# Nanobody substitutions against a bacterial MIP18 family-like domain-containing protein

The target sequence: MNTPKKKIQEIKNQLKQVLDPELKVNIVDLGLVYNIAYDLAQRKVHIQMTLTTIGCPLGPMIEKEVKEKLKDIEGIKEIEVELVWEPAWNQNMITEEGKQQLKFGW

The starting nanobody, numbered sequentially rather than by an antibody scheme: QVQLQESGGGLVQAGGSLRLSCAASGSTSHLLRMGWYRQAPGKQRELVAVIILQIPLYADSVKGRFTISRDNAKNTVYLQMDSLRPEDTAVYYCNAHERGDPYKEYWGQGTQVTVSS

Every structure and outcome here is a computer prediction, and no binding has been measured.

## Tyrosine 103 to arginine, glutamate 105 to glutamine

Is the Arg103/Gln105 candidate a stronger predicted binder? No, it binds about as well, and the starting design remains the parent. In the binder's CDR3 loop, Tyr103 only grazes target Lys24, while arginine finds no lasting partner. Neither Glu105 nor its replacement holds a contact. Binder Pro102 newly meets target Trp106, to little apparent effect.

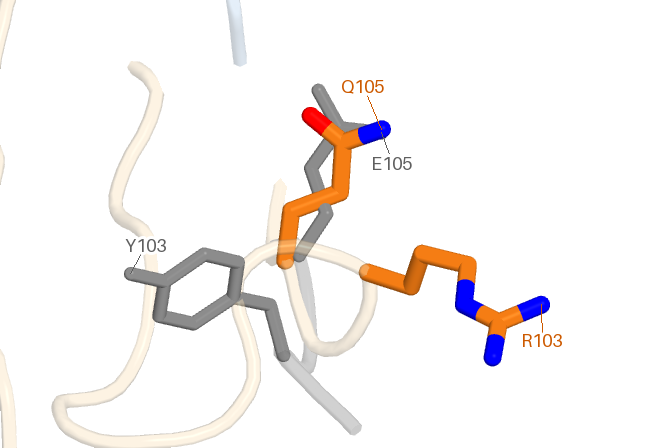
Arg103 and Gln105 with the parent superimposed, old side chains gray and new ones orange; target residues, blue elsewhere, are too distant to appear. Throughout, dashed lines are the polar contacts of just the one model drawn; only those that persist from model to model count as bonds in the text.

## Leucine 32 to valine, arginine 33 to asparagine

Does this CDR1 pair weaken or strengthen the predicted grip? It weakens it greatly, leaving no reliable pose, so the parent stays. Both original residues rest against target Trp106, and Arg33 also hydrogen-bonds to the backbone of target Leu102 and Lys103, at a helix's end. The shorter replacements probably cannot reach as far.

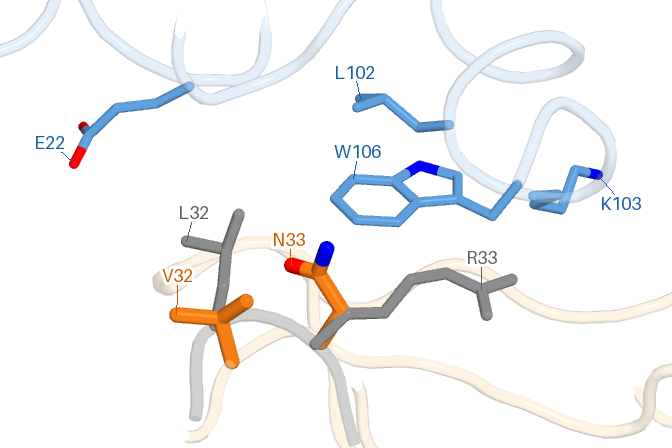
Val32 and Asn33 overlaid on the parent's pose, beside target Leu102, Lys103 and Trp106.

## Leucine 32 to glutamine, arginine 33 to leucine, tyrosine 103 to glutamate

In the model, do these substitutions tighten or loosen the complex? They loosen it severely, and the candidate is dropped without a dependable pose. Gln32 puts a polar group where leucine met target Trp106, and a leucine side chain cannot donate Arg33's hydrogen bonds. Both seem likelier culprits than replacing the peripheral Tyr103.

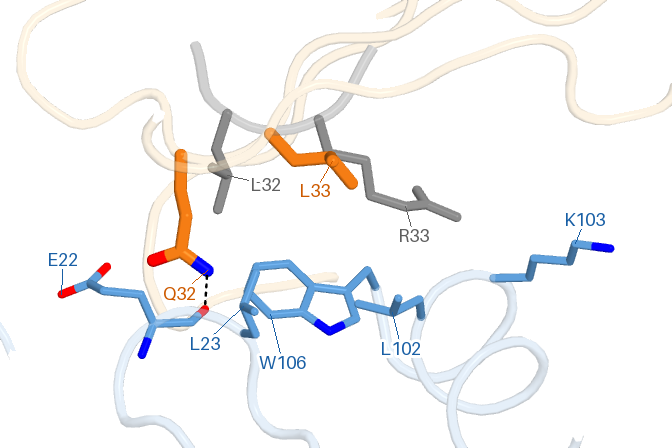
Gln32 and Leu33 near target Glu22, Leu102, Lys103 and Trp106.

## Leucine 57 to glycine, tyrosine 58 to phenylalanine, arginine 99 to lysine

Does this trio leave predicted binding intact? No, it badly impairs it, and the parent stands. Leu57, in CDR2, lies against the helical target residues Lys99, Leu102 and Lys103, and glycine has no side chain to offer them. Phe58 and Lys99 in the binder could in principle preserve the backbone bond to target Lys103 and the salt bridge to target Glu22, respectively, but no trustworthy pose emerges.

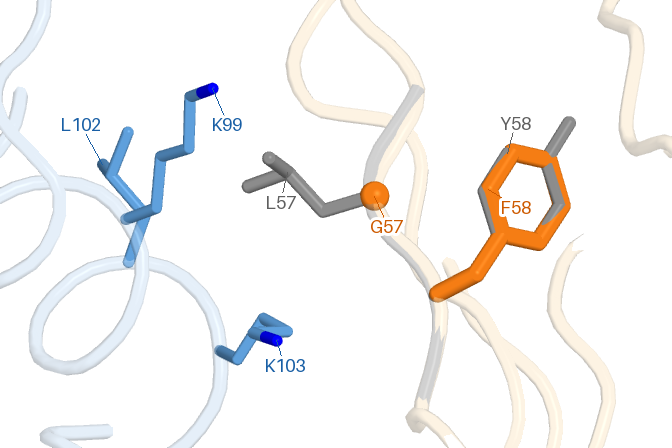
Gly57 and Phe58 overlaid on the parent's pose, beside target Lys99, Leu102 and Lys103.

## Arginine 33 to isoleucine, isoleucine 52 to tyrosine, tyrosine 58 to glutamine

Is the Ile33/Tyr52/Gln58 candidate expected to bind more strongly? No, far more weakly; it has no convincing placement and is discarded. Ile52, in CDR2, fits against target Leu102 and Trp106, where a tyrosine ring may be too bulky. Arg33's hydrogen-bonding group also goes, and Gln58 may disturb the backbone bond to target Lys103.

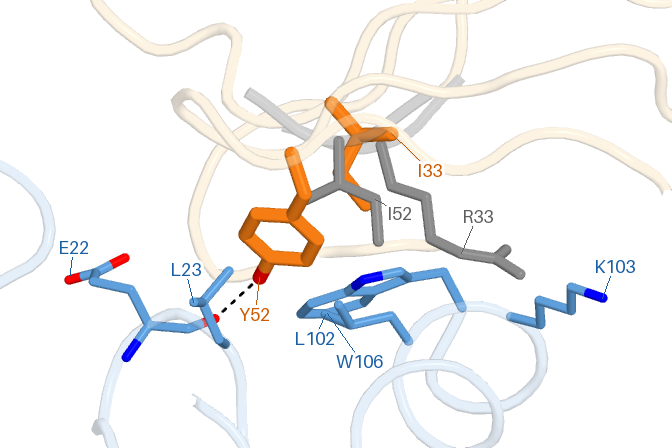
Tyr52 and Ile33 near target Leu23, Leu102, Lys103 and Trp106.

## Arginine 33 to glutamate, leucine 53 to isoleucine, tyrosine 103 to leucine

What do these substitutions do to the modelled grip? They weaken it drastically, so the parent is kept. Glutamate would likely repel the backbone oxygens that Arg33 bonds to. Leu53's contact with target Leu23 and Tyr103's glancing touch on target Lys24 are also at stake, but without a credible pose we cannot follow them.

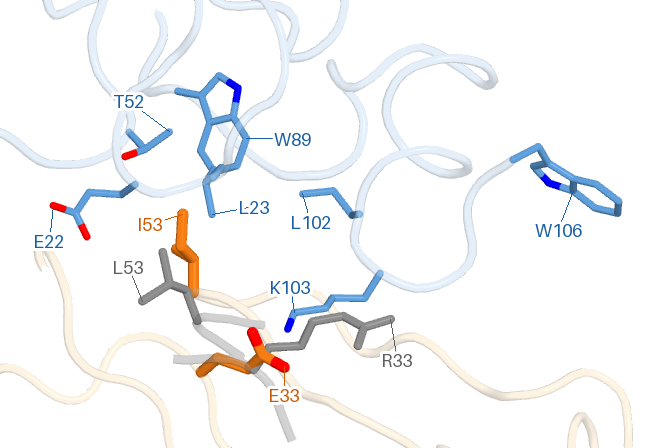
Glu33 and Ile53 near target Leu23, Leu102, Lys103 and Trp106.

## Isoleucine 52 to leucine, proline 56 to methionine, leucine 57 to tyrosine

Does this CDR2 trio tighten or loosen the computed complex? It loosens it sharply, and the candidate is set aside with its pose unresolved. Pro56 only brushes target Gln91, but Ile52 and Leu57 both press on target Leu102. Arg33 is untouched, which suggests that shape matters here even when the replacements are largely hydrophobic.

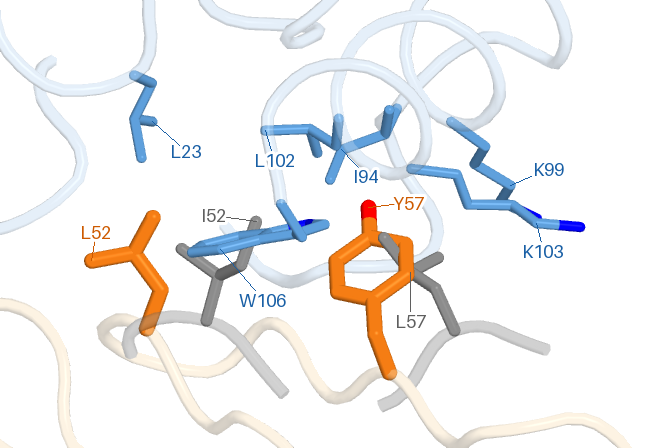
Leu52 and Tyr57 near target Lys99, Leu102, Lys103 and Trp106.

## Histidine 30 to asparagine, aspartate 101 to proline, tyrosine 103 to arginine

Does predicted binding survive these substitutions? Yes, and it improves, making this candidate the parent. Arg103 lies against target Lys24 and Trp106, where tyrosine merely skimmed the lysine. Binder positions 30 and 101 hold no contact before or after. Since the same arginine found no partner earlier, Pro101 may help by stiffening CDR3, though its contribution is not isolated.

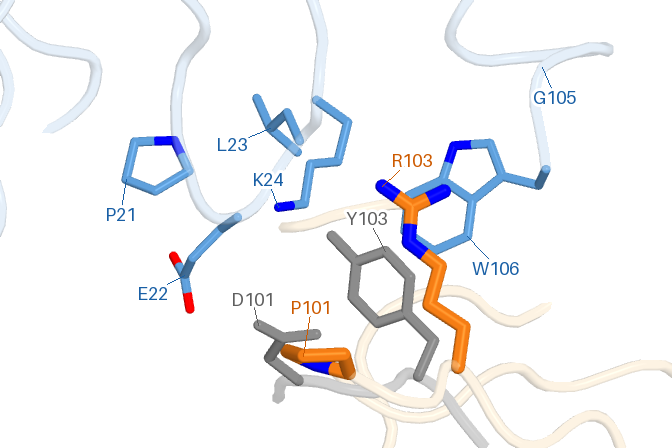
Arg103 and Pro101 near target Leu23, Lys24, Gly105 and Trp106.

## Leucine 32 to lysine, arginine 99 to asparagine, arginine 103 to proline

Is the Lys32/Asn99/Pro103 candidate a stronger predicted binder? No, it is weaker, and is not kept. Lys32 retains the contact with target Trp106 and takes over Arg99's salt bridge to target Glu22. Asn99 hydrogen-bonds to target Lys24 and the backbone of target Pro21, and touches Trp106 as well. However, Pro103 gives up nearly all the arginine's packing, and binder Ile55 leaves target Trp89. The new polar contacts apparently do not repay the losses.

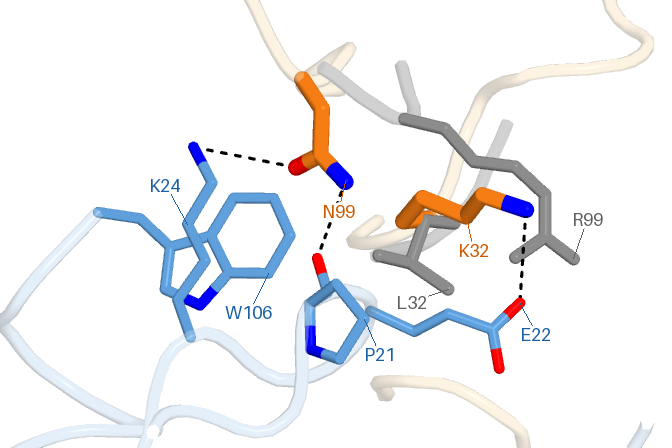
Asn99 and Lys32 near target Pro21, Glu22, Lys24 and Trp106.

## Arginine 33 to tryptophan, leucine 53 to valine

Does this pair weaken or strengthen the expected grip? It weakens it greatly, with no reliable pose, and the parent stays. Tryptophan is large but cannot copy arginine's flexible reach and multiple hydrogen-bond donors. Val53 also shortens the side chain that met target Leu23.

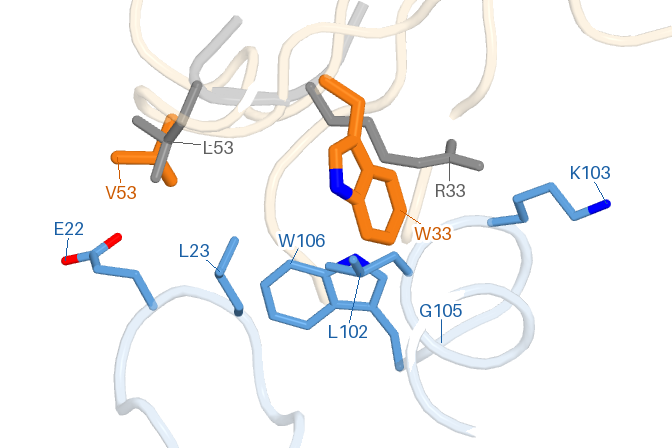
Trp33 and Val53 near target Leu23, Leu102, Lys103 and Trp106.

## Arginine 33 to methionine, isoleucine 52 to phenylalanine

In the model, do Met33 and Phe52 tighten or loosen the complex? They loosen it severely, leaving no clear pose, so neither is kept. Methionine is long and flexible but lacks arginine's bonding tip. Phenylalanine may crowd the space that Ile52 fills among target Leu23, Leu102 and Trp106.

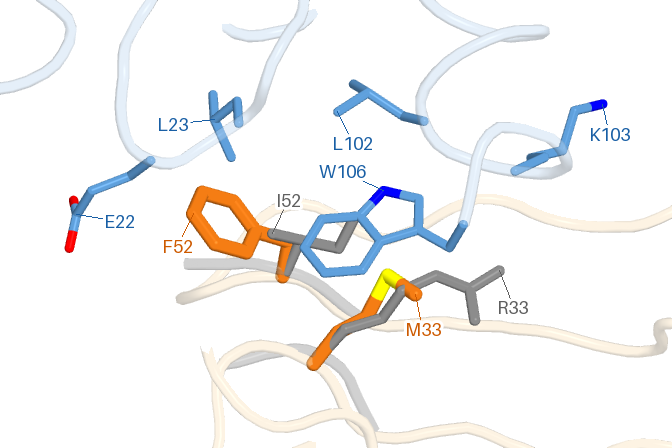
Phe52 and Met33 overlaid on the parent's pose, beside target Leu23, Leu102 and Trp106.

## Proline 56 to isoleucine, glutamate 105 to glutamine

Do Ile56 and Gln105 leave computed binding intact? Yes, and they improve it greatly, becoming part of the parent. Pro56 rested against target Gln91, whereas Ile56 hydrogen-bonds to it through the binder's backbone. Binder Ile55 also gains contact with target Leu102. Proline lacks a backbone NH, so restoring one is a plausible explanation, especially as binder position 105 has no steady contact either way.

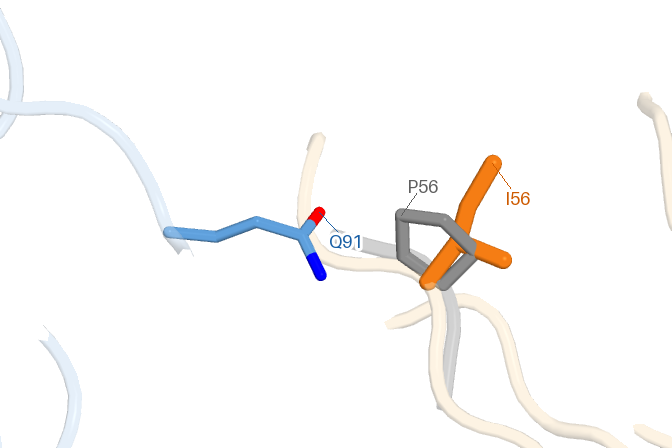
Ile56 beside target Gln91.

## Leucine 57 to glycine, tyrosine 58 to phenylalanine

Is the Gly57/Phe58 candidate predicted to bind more strongly? No, far more weakly, and the parent remains. Gly57 loses the packing on target Lys99, Leu102 and Lys103, and position 58 loses its backbone bond to that last lysine. The damage spreads: Arg33's hydrogen bonds vanish, and framework Leu47 leaves target Phe104. This stretch of CDR2 seems to seat the binder against the helix.

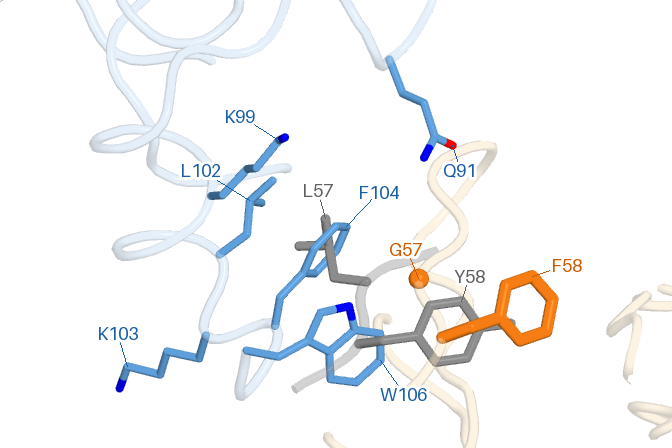
Gly57 and Phe58 near target Lys99, Leu102, Lys103 and Phe104.

## Glutamine 54 to asparagine, leucine 57 to tryptophan, arginine 103 to methionine

How does the modelled grip respond to this trio? It weakens drastically, and the candidate is dropped without a dependable pose. Gln54 hardly reaches target Gln91, but tryptophan may overfill Leu57's place on the helix. Methionine also cannot supply the hydrogen bond that Arg103 now makes to target Leu23's backbone.

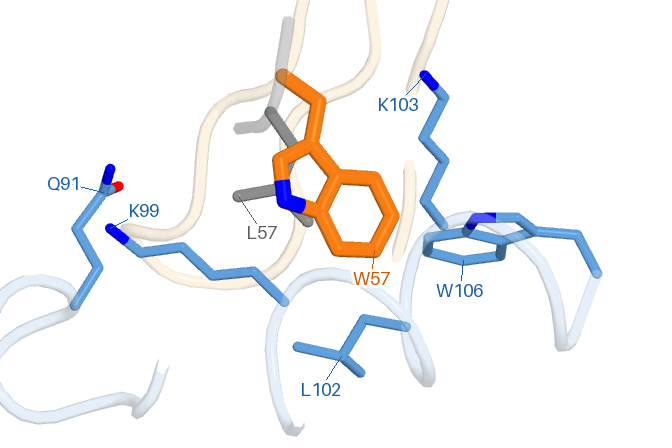
Trp57 near target Gln91, Lys99, Leu102 and Lys103.

## Arginine 33 to phenylalanine, isoleucine 52 to lysine, isoleucine 55 to proline

Do these substitutions tighten or loosen the predicted complex? They loosen it sharply, no convincing pose remains, and the parent stands. Phe33 lacks side-chain donors, Lys52 brings charge to a hydrophobic patch, and Pro55 replaces a residue touching target Trp89, Ile94 and Leu102. Any of these could be responsible.

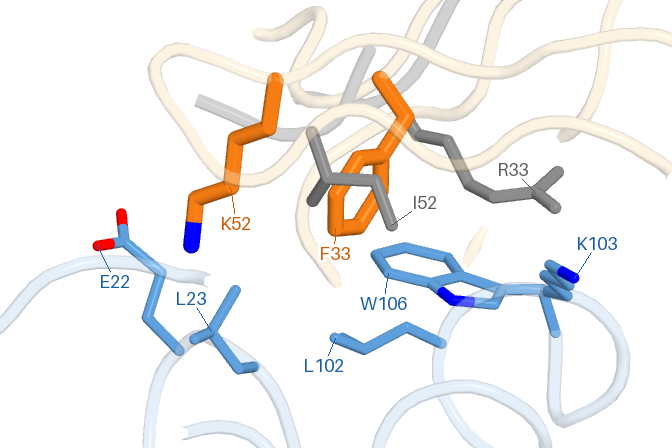
Phe33 and Lys52 overlaid on the parent's pose, beside target Leu102, Lys103 and Trp106.

## Leucine 32 to isoleucine, proline 102 to isoleucine, lysine 104 to proline

Is predicted binding preserved with this trio? Yes, and it improves, so all three carry forward. Ile32 keeps leucine's contacts with target Glu22 and Trp106, while binder positions 102 and 104 have no steady partner before or after. Yet binder Gly100 and Pro101 gain backbone hydrogen bonds to target Lys24. A reshaped CDR3 may explain the gain, despite bringing Arg103's positive charge near that lysine.

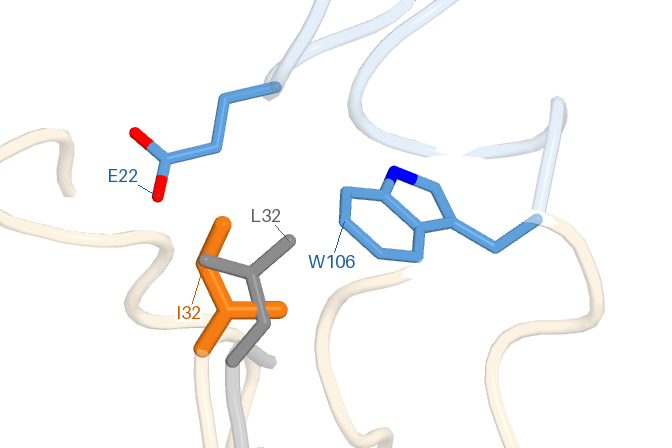
Ile32 beside target Glu22 and Trp106.

## What the predictions favor

This last candidate is the best overall, predicted to bind far better than the start through a confidently modelled interface. It carries Asn30, Ile32, Ile56, Pro101, Ile102, Arg103, Pro104 and Gln105.

Its sequence: QVQLQESGGGLVQAGGSLRLSCAASGSTSNLIRMGWYRQAPGKQRELVAVIILQIILYADSVKGRFTISRDNAKNTVYLQMDSLRPEDTAVYYCNAHERGPIRPQYWGQGTQVTVSS

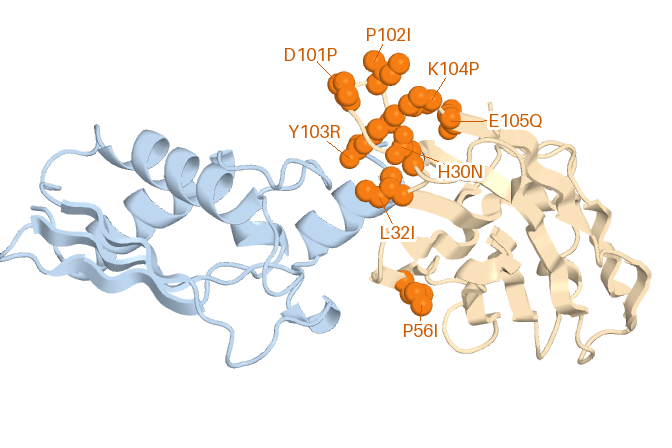
The final complex, with the target pale blue, the binder pale orange and the substituted side chains as orange spheres.

The predictions favor surrounding target Trp106 with binder Ile32, Arg33, Ile52, His97 and Arg103. Position 33 appears to need arginine's long, hydrogen-bonding side chain to reach the target backbone at Lys103. Every candidate replacing it fares far worse, although it is never changed alone.

Around target Leu102, the model favors medium-sized aliphatic side chains: the binder's Ile52, Ile55 and Leu57. Position 56 appears to suit a non-proline residue whose backbone can bond to target Gln91, while Tyr58's backbone holds target Lys103 and Leu47 covers target Phe104. Along the target's Glu22 to Lys24 loop, the favored CDR3 offers Arg99 for a salt bridge, Arg103 for packing and hydrogen bonding, and well-placed backbone at positions 100 and 101.

The predictions argue against replacing Arg33, putting rings or charge at binder position 52, and either emptying or overfilling position 57. Because substitutions come in groups, these are patterns across candidates rather than separately established effects.